Researcher: The target is a DNA methylase from Bacteroidota, possibly just one domain of it: MKEILTQINGIPIHKNFVENLPYNPKLKALLNEKRKAGILSEVIFWKQVRAKSFHHIDFDRQRIIGNYIVDFYVKKLGLIVEIDGWSHDLKKDYDELRQKYLESLGLKIFRVTDFDVKNNLSVVMKDLENFVVENYGC

The starting minibinder is: MSLSSSASRRRYRRLKRRRRIIVELIIMLHKLLQRVIALAAAIPGDDPADKKLDKILAKRIKAIAKIIVKLEAEARRVQDEIRRLEQ

Backbone model:
Amino acid sequence: MKEILTQINGIPIHKNFVENLPYNPKLKALLNEKRKAGILSEVIFWKQVRAKSFHHIDFDRQRIIGNYIVDFYVKKLGLIVEIDGWSHDLKKDYDELRQKYLESLGLKIFRVTDFDVKNNLSVVMKDLENFVVENYGC
Amino acid sequence: MSLSSSASRRRYRRLKRRRRIIVELIIMLHKLLQRVIALAAAIPGDDPADKKLDKILAKRIKAIAKIIVKLEAEARRVQDEIRRLEQ
Repeated sequence: MKEILTQINGIPIHKNFVENLPYNPKLKALLNEKRKAGILSEVIFWKQVRAKSFHHIDFDRQRIIGNYIVDFYVKKLGLIVEIDGWSHDLKKDYDELRQKYLESLGLKIFRVTDFDVKNNLSVVMKDLENFVVENYGC
Repeated sequence: MSLSSSASRRRYRRLKRRRRIIVELIIMLHKLLQRVIALAAAIPGDDPADKKLDKILAKRIKAIAKIIVKLEAEARRVQDEIRRLEQ
């Protein structure tokens, strides 16, 4: 029996906890430095999801998972949201290894571009709705 | 068009080389950070010498993190200038 987290557009969304995620506390130093940087697209997205404002779903910003920091994490779904900057294509090999590791833990990754968050935010949020319904809808 | 002169084209190529170097440095520093963190995790933590070494490594981890974020900011500035030349 699937436990229900919320509804999106009348569709029940089931929980999907991923237990025993690795956590490396030494990355807190990098996390703190990244938070000080205040990247605009991350702030824009955070304002859309903070305080359960996206369909009563609780988002964590800048979560440590293993040896990586992800931009946003939904614990009750095992869902990562990543905002890709301009350098993603220049770091393809590194980003592929990172993605394979995170997916090997049973996590799902929703990717959007920095450009789309800044310029097409309503489309980003609708795409996120569709992704959640597709992967967690009953 | 900013790329119409040979001087502008030379500057554009120089900026692209600088960008590549900064991105490569960021990748290398992330790998170094992972290695230092792995070594710090291997410290038993049982006696004063181990605790002193852990503090030393924590300071180095913080320093590496600061460099990464500063290089990311510089890379954004270089990328912005590249975009201006491409307009």

Modeller: All structures and binding effects here are model predictions, and experiments might show something different.

Researcher: The first round changes the binder's second helix: glutamate 72 to tyrosine, alanine 75 to leucine and arginine 83 to leucine. What happens?

Modeller: Computed binding goes down. Originally, Glu72 forms a salt bridge with target Lys34, and Ala75 sits against target Trp86. Tyrosine cannot keep that charge pairing, but the variant has no reliable pose, so the cause is uncertain.

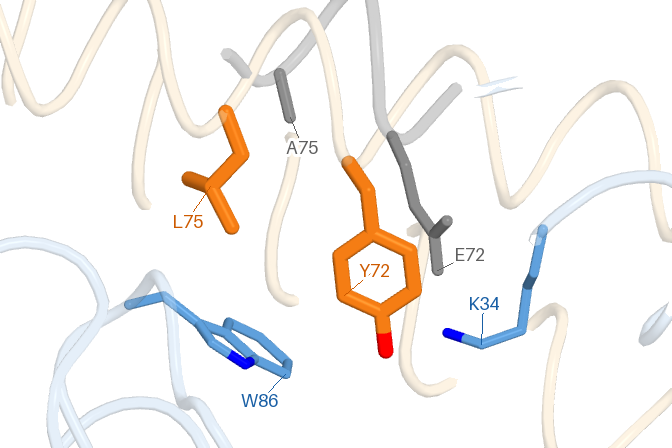
Binder Ala75 to leucine and Glu72 to tyrosine, with old side chains gray, new ones orange, and target Lys34 and Trp86 blue. Dashes in these pictures mark polar contacts in a single prediction; the description keeps to bonds found in a majority of the models.

Researcher: What about glutamine 34 to aspartate with isoleucine 61 to tyrosine?

Modeller: The pair is predicted to bind more weakly. Gln34, on the first helix, hydrogen-bonds to target Asn67, while Ile61, on the second, touches target Lys26. What the replacements touch is unclear, since the variant cannot be placed confidently.

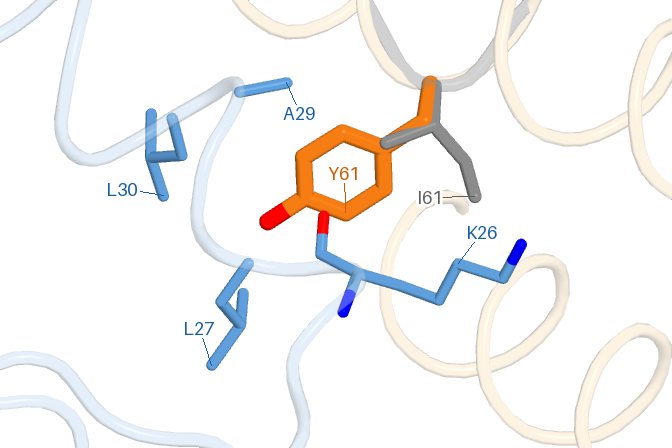
Binder Ile61 to tyrosine, overlaid on the earlier pose, near target Lys26 and Leu30.

Researcher: And valine 23 to glutamate with arginine 76 to tyrosine?

Modeller: Predicted affinity is about unchanged. Glu23 keeps valine's contacts with target Trp86 and Leu90 but loses Lys91. Tyr76 lies against target Ile39, Gly85 and Asp114, where arginine makes little contact. Gains and losses may cancel, and the starting design stays.

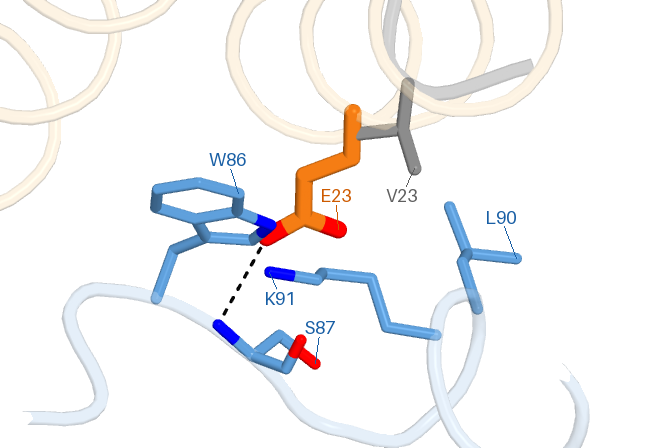
Binder Val23 to glutamate, beside target Trp86, Leu90 and Lys91.

Researcher: How does alanine 41 to asparagine, on the first helix, fare?

Modeller: It is predicted to bind much more tightly and becomes the best design so far. Alanine has no steady contact, whereas asparagine's amide hydrogen-bonds to target Lys26. Binder Ala40 also settles against that lysine, and together these apparently outweigh its lost salt bridge with binder Asp54.

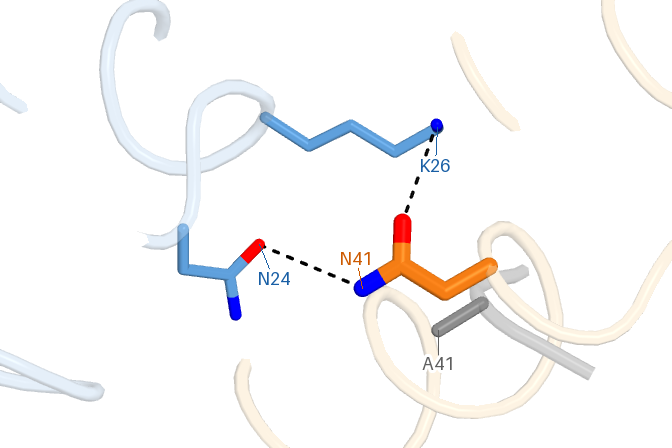
Binder Ala41 to asparagine, near target Asn24 and Lys26.

Researcher: Building on that, what about histidine 30 to isoleucine and isoleucine 68 to leucine?

Modeller: The predicted effect is strongly negative. Beforehand, His30 rests on target Tyr94 and Ile68 on target Leu30. Side-chain shape may matter at either site, but there is no dependable pose to show it.

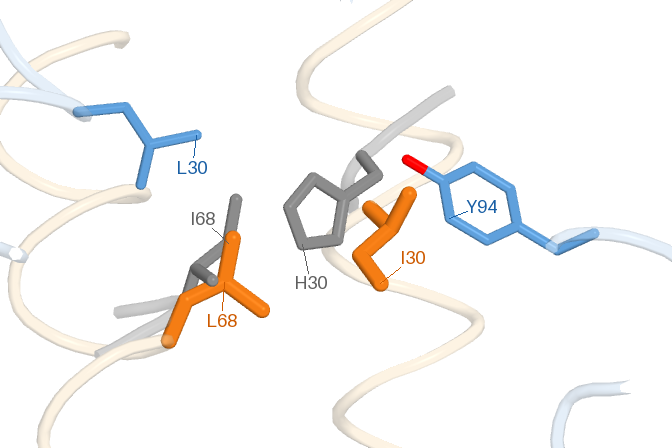
Binder His30 to isoleucine and Ile68 to leucine, with target Leu30 and Tyr94.

Researcher: Suppose we take isoleucine 61 to glutamate and isoleucine 68 to valine?

Modeller: Computed binding goes down sharply. The new residues still touch target Lys26 and Leu30, respectively. However, Lys26 regains its salt bridge with binder Asp54 and loses the hydrogen bond from Asn41, which may be the costly change.

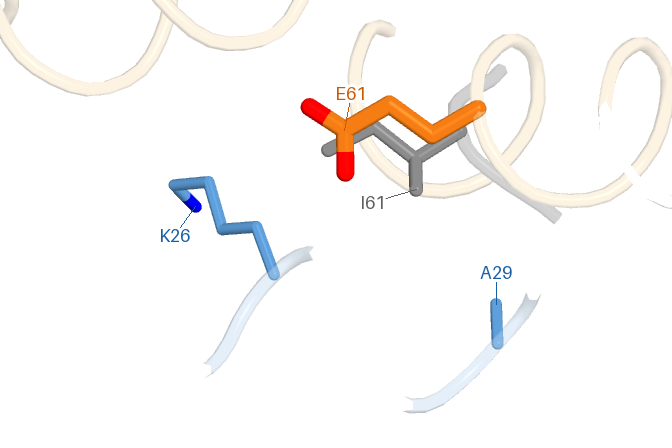
Binder Ile61 to glutamate, near target Lys26 and Ala29.

Researcher: What of glutamine 34 to asparagine, isoleucine 68 to valine and alanine 75 to arginine?

Modeller: That ranks far lower, and its pose is uncertain. The original residues meet target Asn67, Leu30 and Trp86, respectively. Shortening the first two could loosen packing, or arginine could crowd the tryptophan.

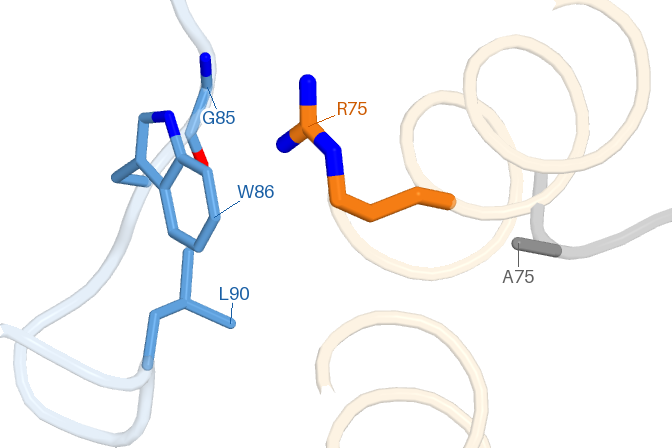
Binder Ala75 to arginine, beside target Gly85, Trp86 and Leu90.

Researcher: And glutamine 34 to methionine with alanine 73 to valine?

Modeller: Predicted affinity is higher, so both carry forward. Methionine keeps glutamine's contact with target Asn67 using a flexible, nonpolar chain. Val73 just grazes target Ala37, where alanine has no steady contact. Binder Ile26 and Glu72 also gain contact with target Trp86, which may help, though neither substitution can be credited alone.

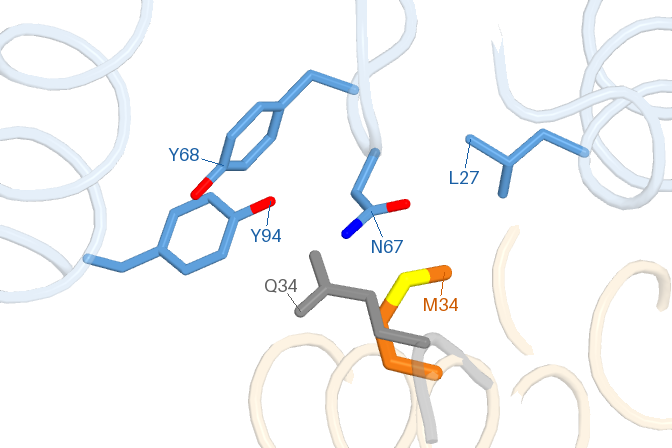
Binder Gln34 to methionine, among target Leu27, Asn67, Tyr68 and Tyr94.

Researcher: How about arginine 20 to lysine, alanine 65 to leucine and glutamine 79 to isoleucine?

Modeller: The variant is predicted to bind far more weakly. The old residues touch target Leu90, Leu30 and Trp86, respectively. Leucine may be too bulky at 65, but without a trustworthy pose that remains a guess.

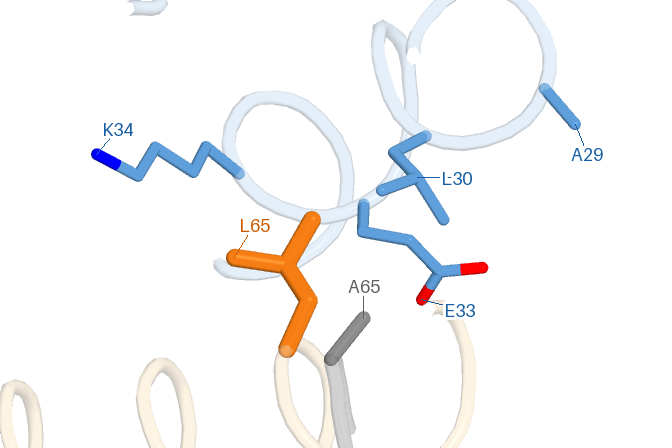
Binder Ala65 to leucine, near target Ala29, Leu30 and Glu33.

Researcher: Does serine 2 to arginine, in the binder's opening loop, matter?

Modeller: It ranks about the same and is not kept. Neither residue makes steady contact with the target, which probably explains the indifference.

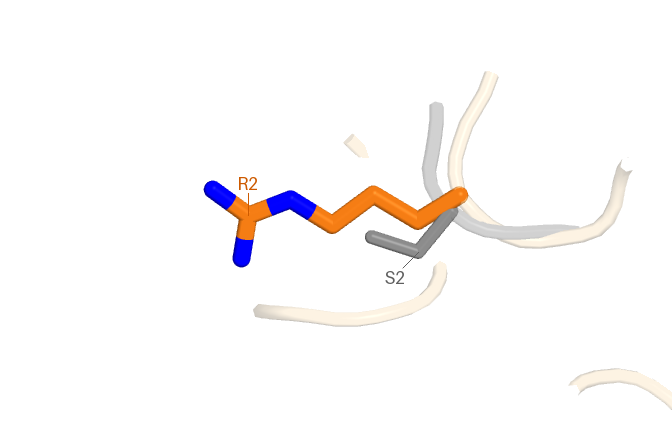
Binder Ser2 to arginine, with no target residue close enough to draw.

Researcher: What about isoleucine 37 to serine, on the first helix?

Modeller: The predicted effect is negative. Isoleucine nestles against target Lys26 and Leu27. Serine hydrogen-bonds to target Asn24 but loses Leu27, suggesting that the polar bond cannot replace the hydrophobic fit.

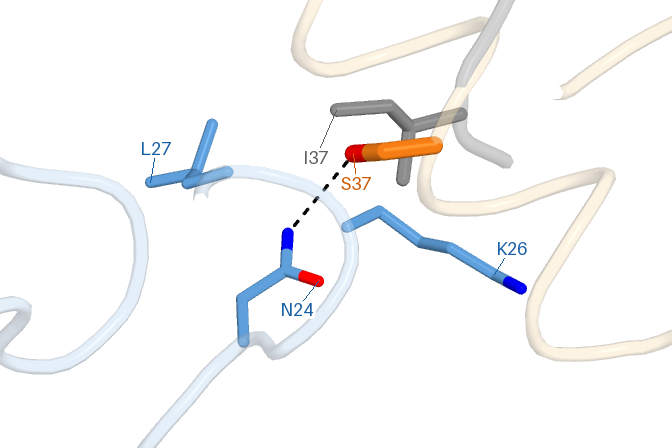
Binder Ile37 to serine, with target Asn24, Lys26 and Leu27.

Researcher: And alanine 40 to serine, arginine 76 to isoleucine and arginine 83 to threonine?

Modeller: Computed binding goes up, making this the best design so far. Ser40 turns a packing contact with target Lys26 into a hydrogen bond. Ile76 gives up arginine's salt bridge with target Asp114 but still covers Ile39, Gly85 and Trp86, a largely nonpolar patch. Thr83 retains contact with target Phe115, and binder Gln79 gains a hydrogen bond to target Ser87's backbone. The individual contributions cannot be separated.

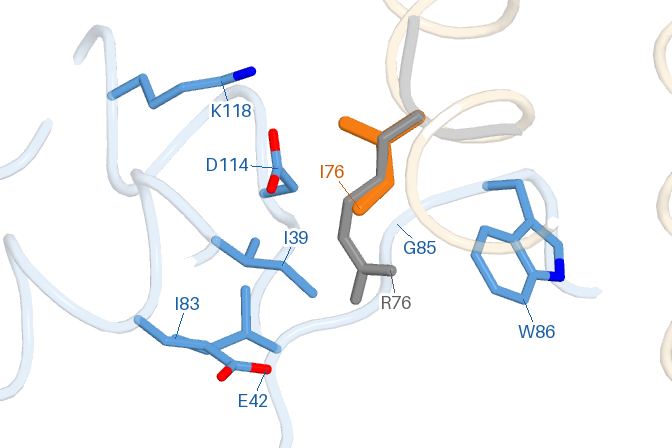
Binder Arg76 to isoleucine, near target Ile39, Gly85, Trp86 and Asp114.

Researcher: What follows from isoleucine 61 to valine, alanine 65 to glycine and alanine 75 to leucine?

Modeller: Predicted affinity is much lower. Position 61 remains marginal and Leu75 still meets target Trp86, but Gly65 nearly loses target Leu30, and glycine tends to destabilize helices. Binder Asn41 also loses its bond to target Lys26. Either loss could contribute.

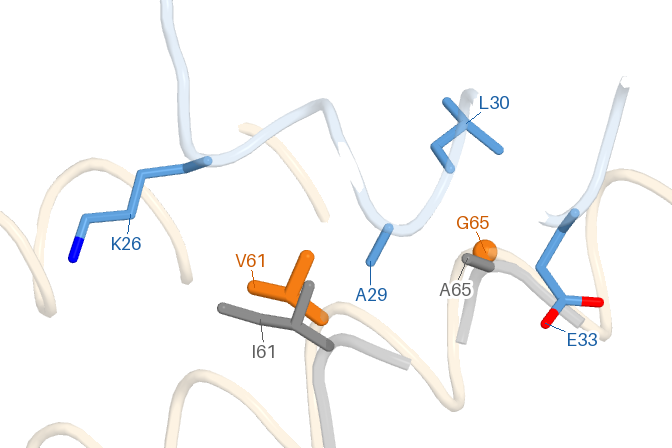
Binder Ala65 to glycine and Ile61 to valine, near target Lys26, Leu30 and Glu33.

Researcher: How about methionine 34 to glutamine, valine 69 to isoleucine and aspartate 80 to lysine?

Modeller: These rank far lower. Gln34 hydrogen-bonds to target Asn67's backbone, and Ile69 adds target Leu30 to valine's contacts with Glu33 and Lys34. But Lys80 forfeits aspartate's salt bridge with target Lys118, and binder Glu72 loses its own with target Lys34. Those lost charge pairs plausibly outweigh the gains.

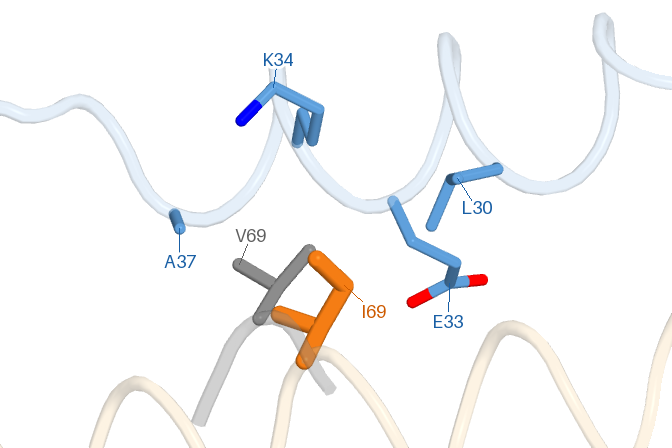
Binder Val69 to isoleucine, beside target Leu30, Glu33 and Lys34.

Researcher: And arginine 19 to tyrosine with glutamine 79 to isoleucine?

Modeller: Computed binding goes down. Tyr19, on the first helix, keeps target Leu90, adds Trp86 and hydrogen-bonds to Ser87's backbone. Ile79 cannot make glutamine's bond to that backbone, and both it and binder Ile76 lose target Trp86. The second helix's looser hold may be responsible.

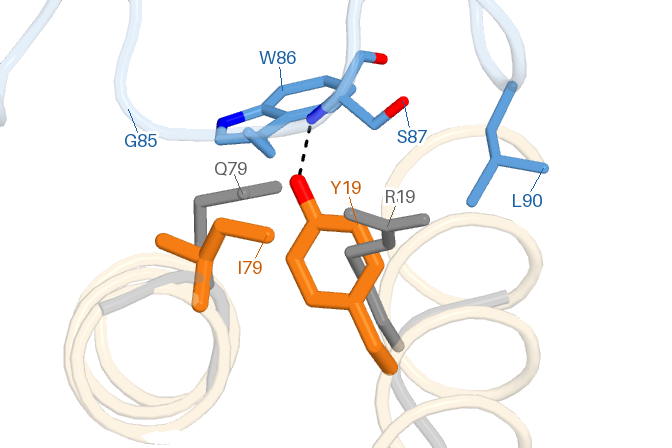
Binder Arg19 to tyrosine and Gln79 to isoleucine, around target Trp86, Ser87 and Leu90.

Researcher: What about isoleucine 37 to tryptophan?

Modeller: It is predicted to bind much more weakly. Like serine, tryptophan hydrogen-bonds to target Asn24 and loses Leu27. Binder Asn41's bond to target Lys26 also disappears, perhaps displaced by the large ring.

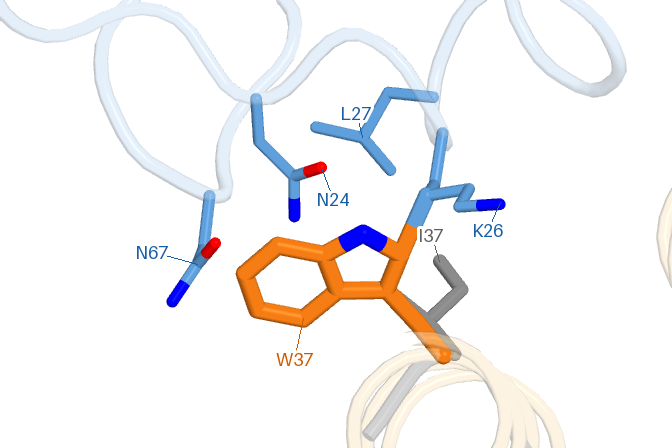
Binder Ile37 to tryptophan, near target Asn24, Lys26 and Leu27.

Researcher: Which design comes out best overall?

Modeller: The one carrying Met34, Ser40, Asn41, Val73, Ile76 and Thr83, which has a confident pose and far higher predicted affinity than the start: MSLSSSASRRRYRRLKRRRRIIVELIIMLHKLLMRVIALSNAIPGDDPADKKLDKILAKRIKAIAKIIVKLEVEAIRVQDEITRLEQ

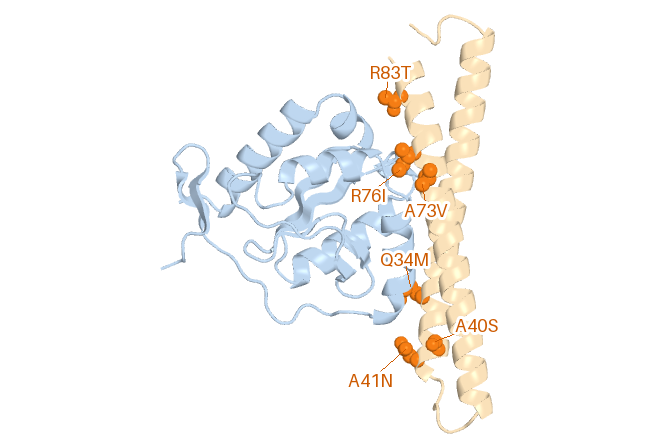
The final complex, with the target pale blue, the binder pale orange and side chains that differ from the start as orange spheres.

Researcher: So what does this target want from a binder?

Modeller: The predictions most clearly favor asparagine at binder position 41, hydrogen-bonded to target Lys26, and a medium-sized hydrophobic residue at 37, against target Leu27. With less certainty, since they come from combined substitutions, they favor serine at 40 and methionine at 34.

In the best design, binder Leu33, Ala65 and Ile68 cover target Leu30, while binder Val23, Ile26, Ala75 and Ile76 surround target Trp86. These nonpolar contacts appear worth keeping, along with glutamine at 79 for target Ser87's backbone and acidic residues at 72 and 80 for target Lys34 and Lys118.

The predictions argue against tiny or bulky residues at 37 and against disturbing the Asn41 bond. More tentatively, they discourage resizing the binder's Ala65 or Ala75, or replacing its Ile61 or Ile68.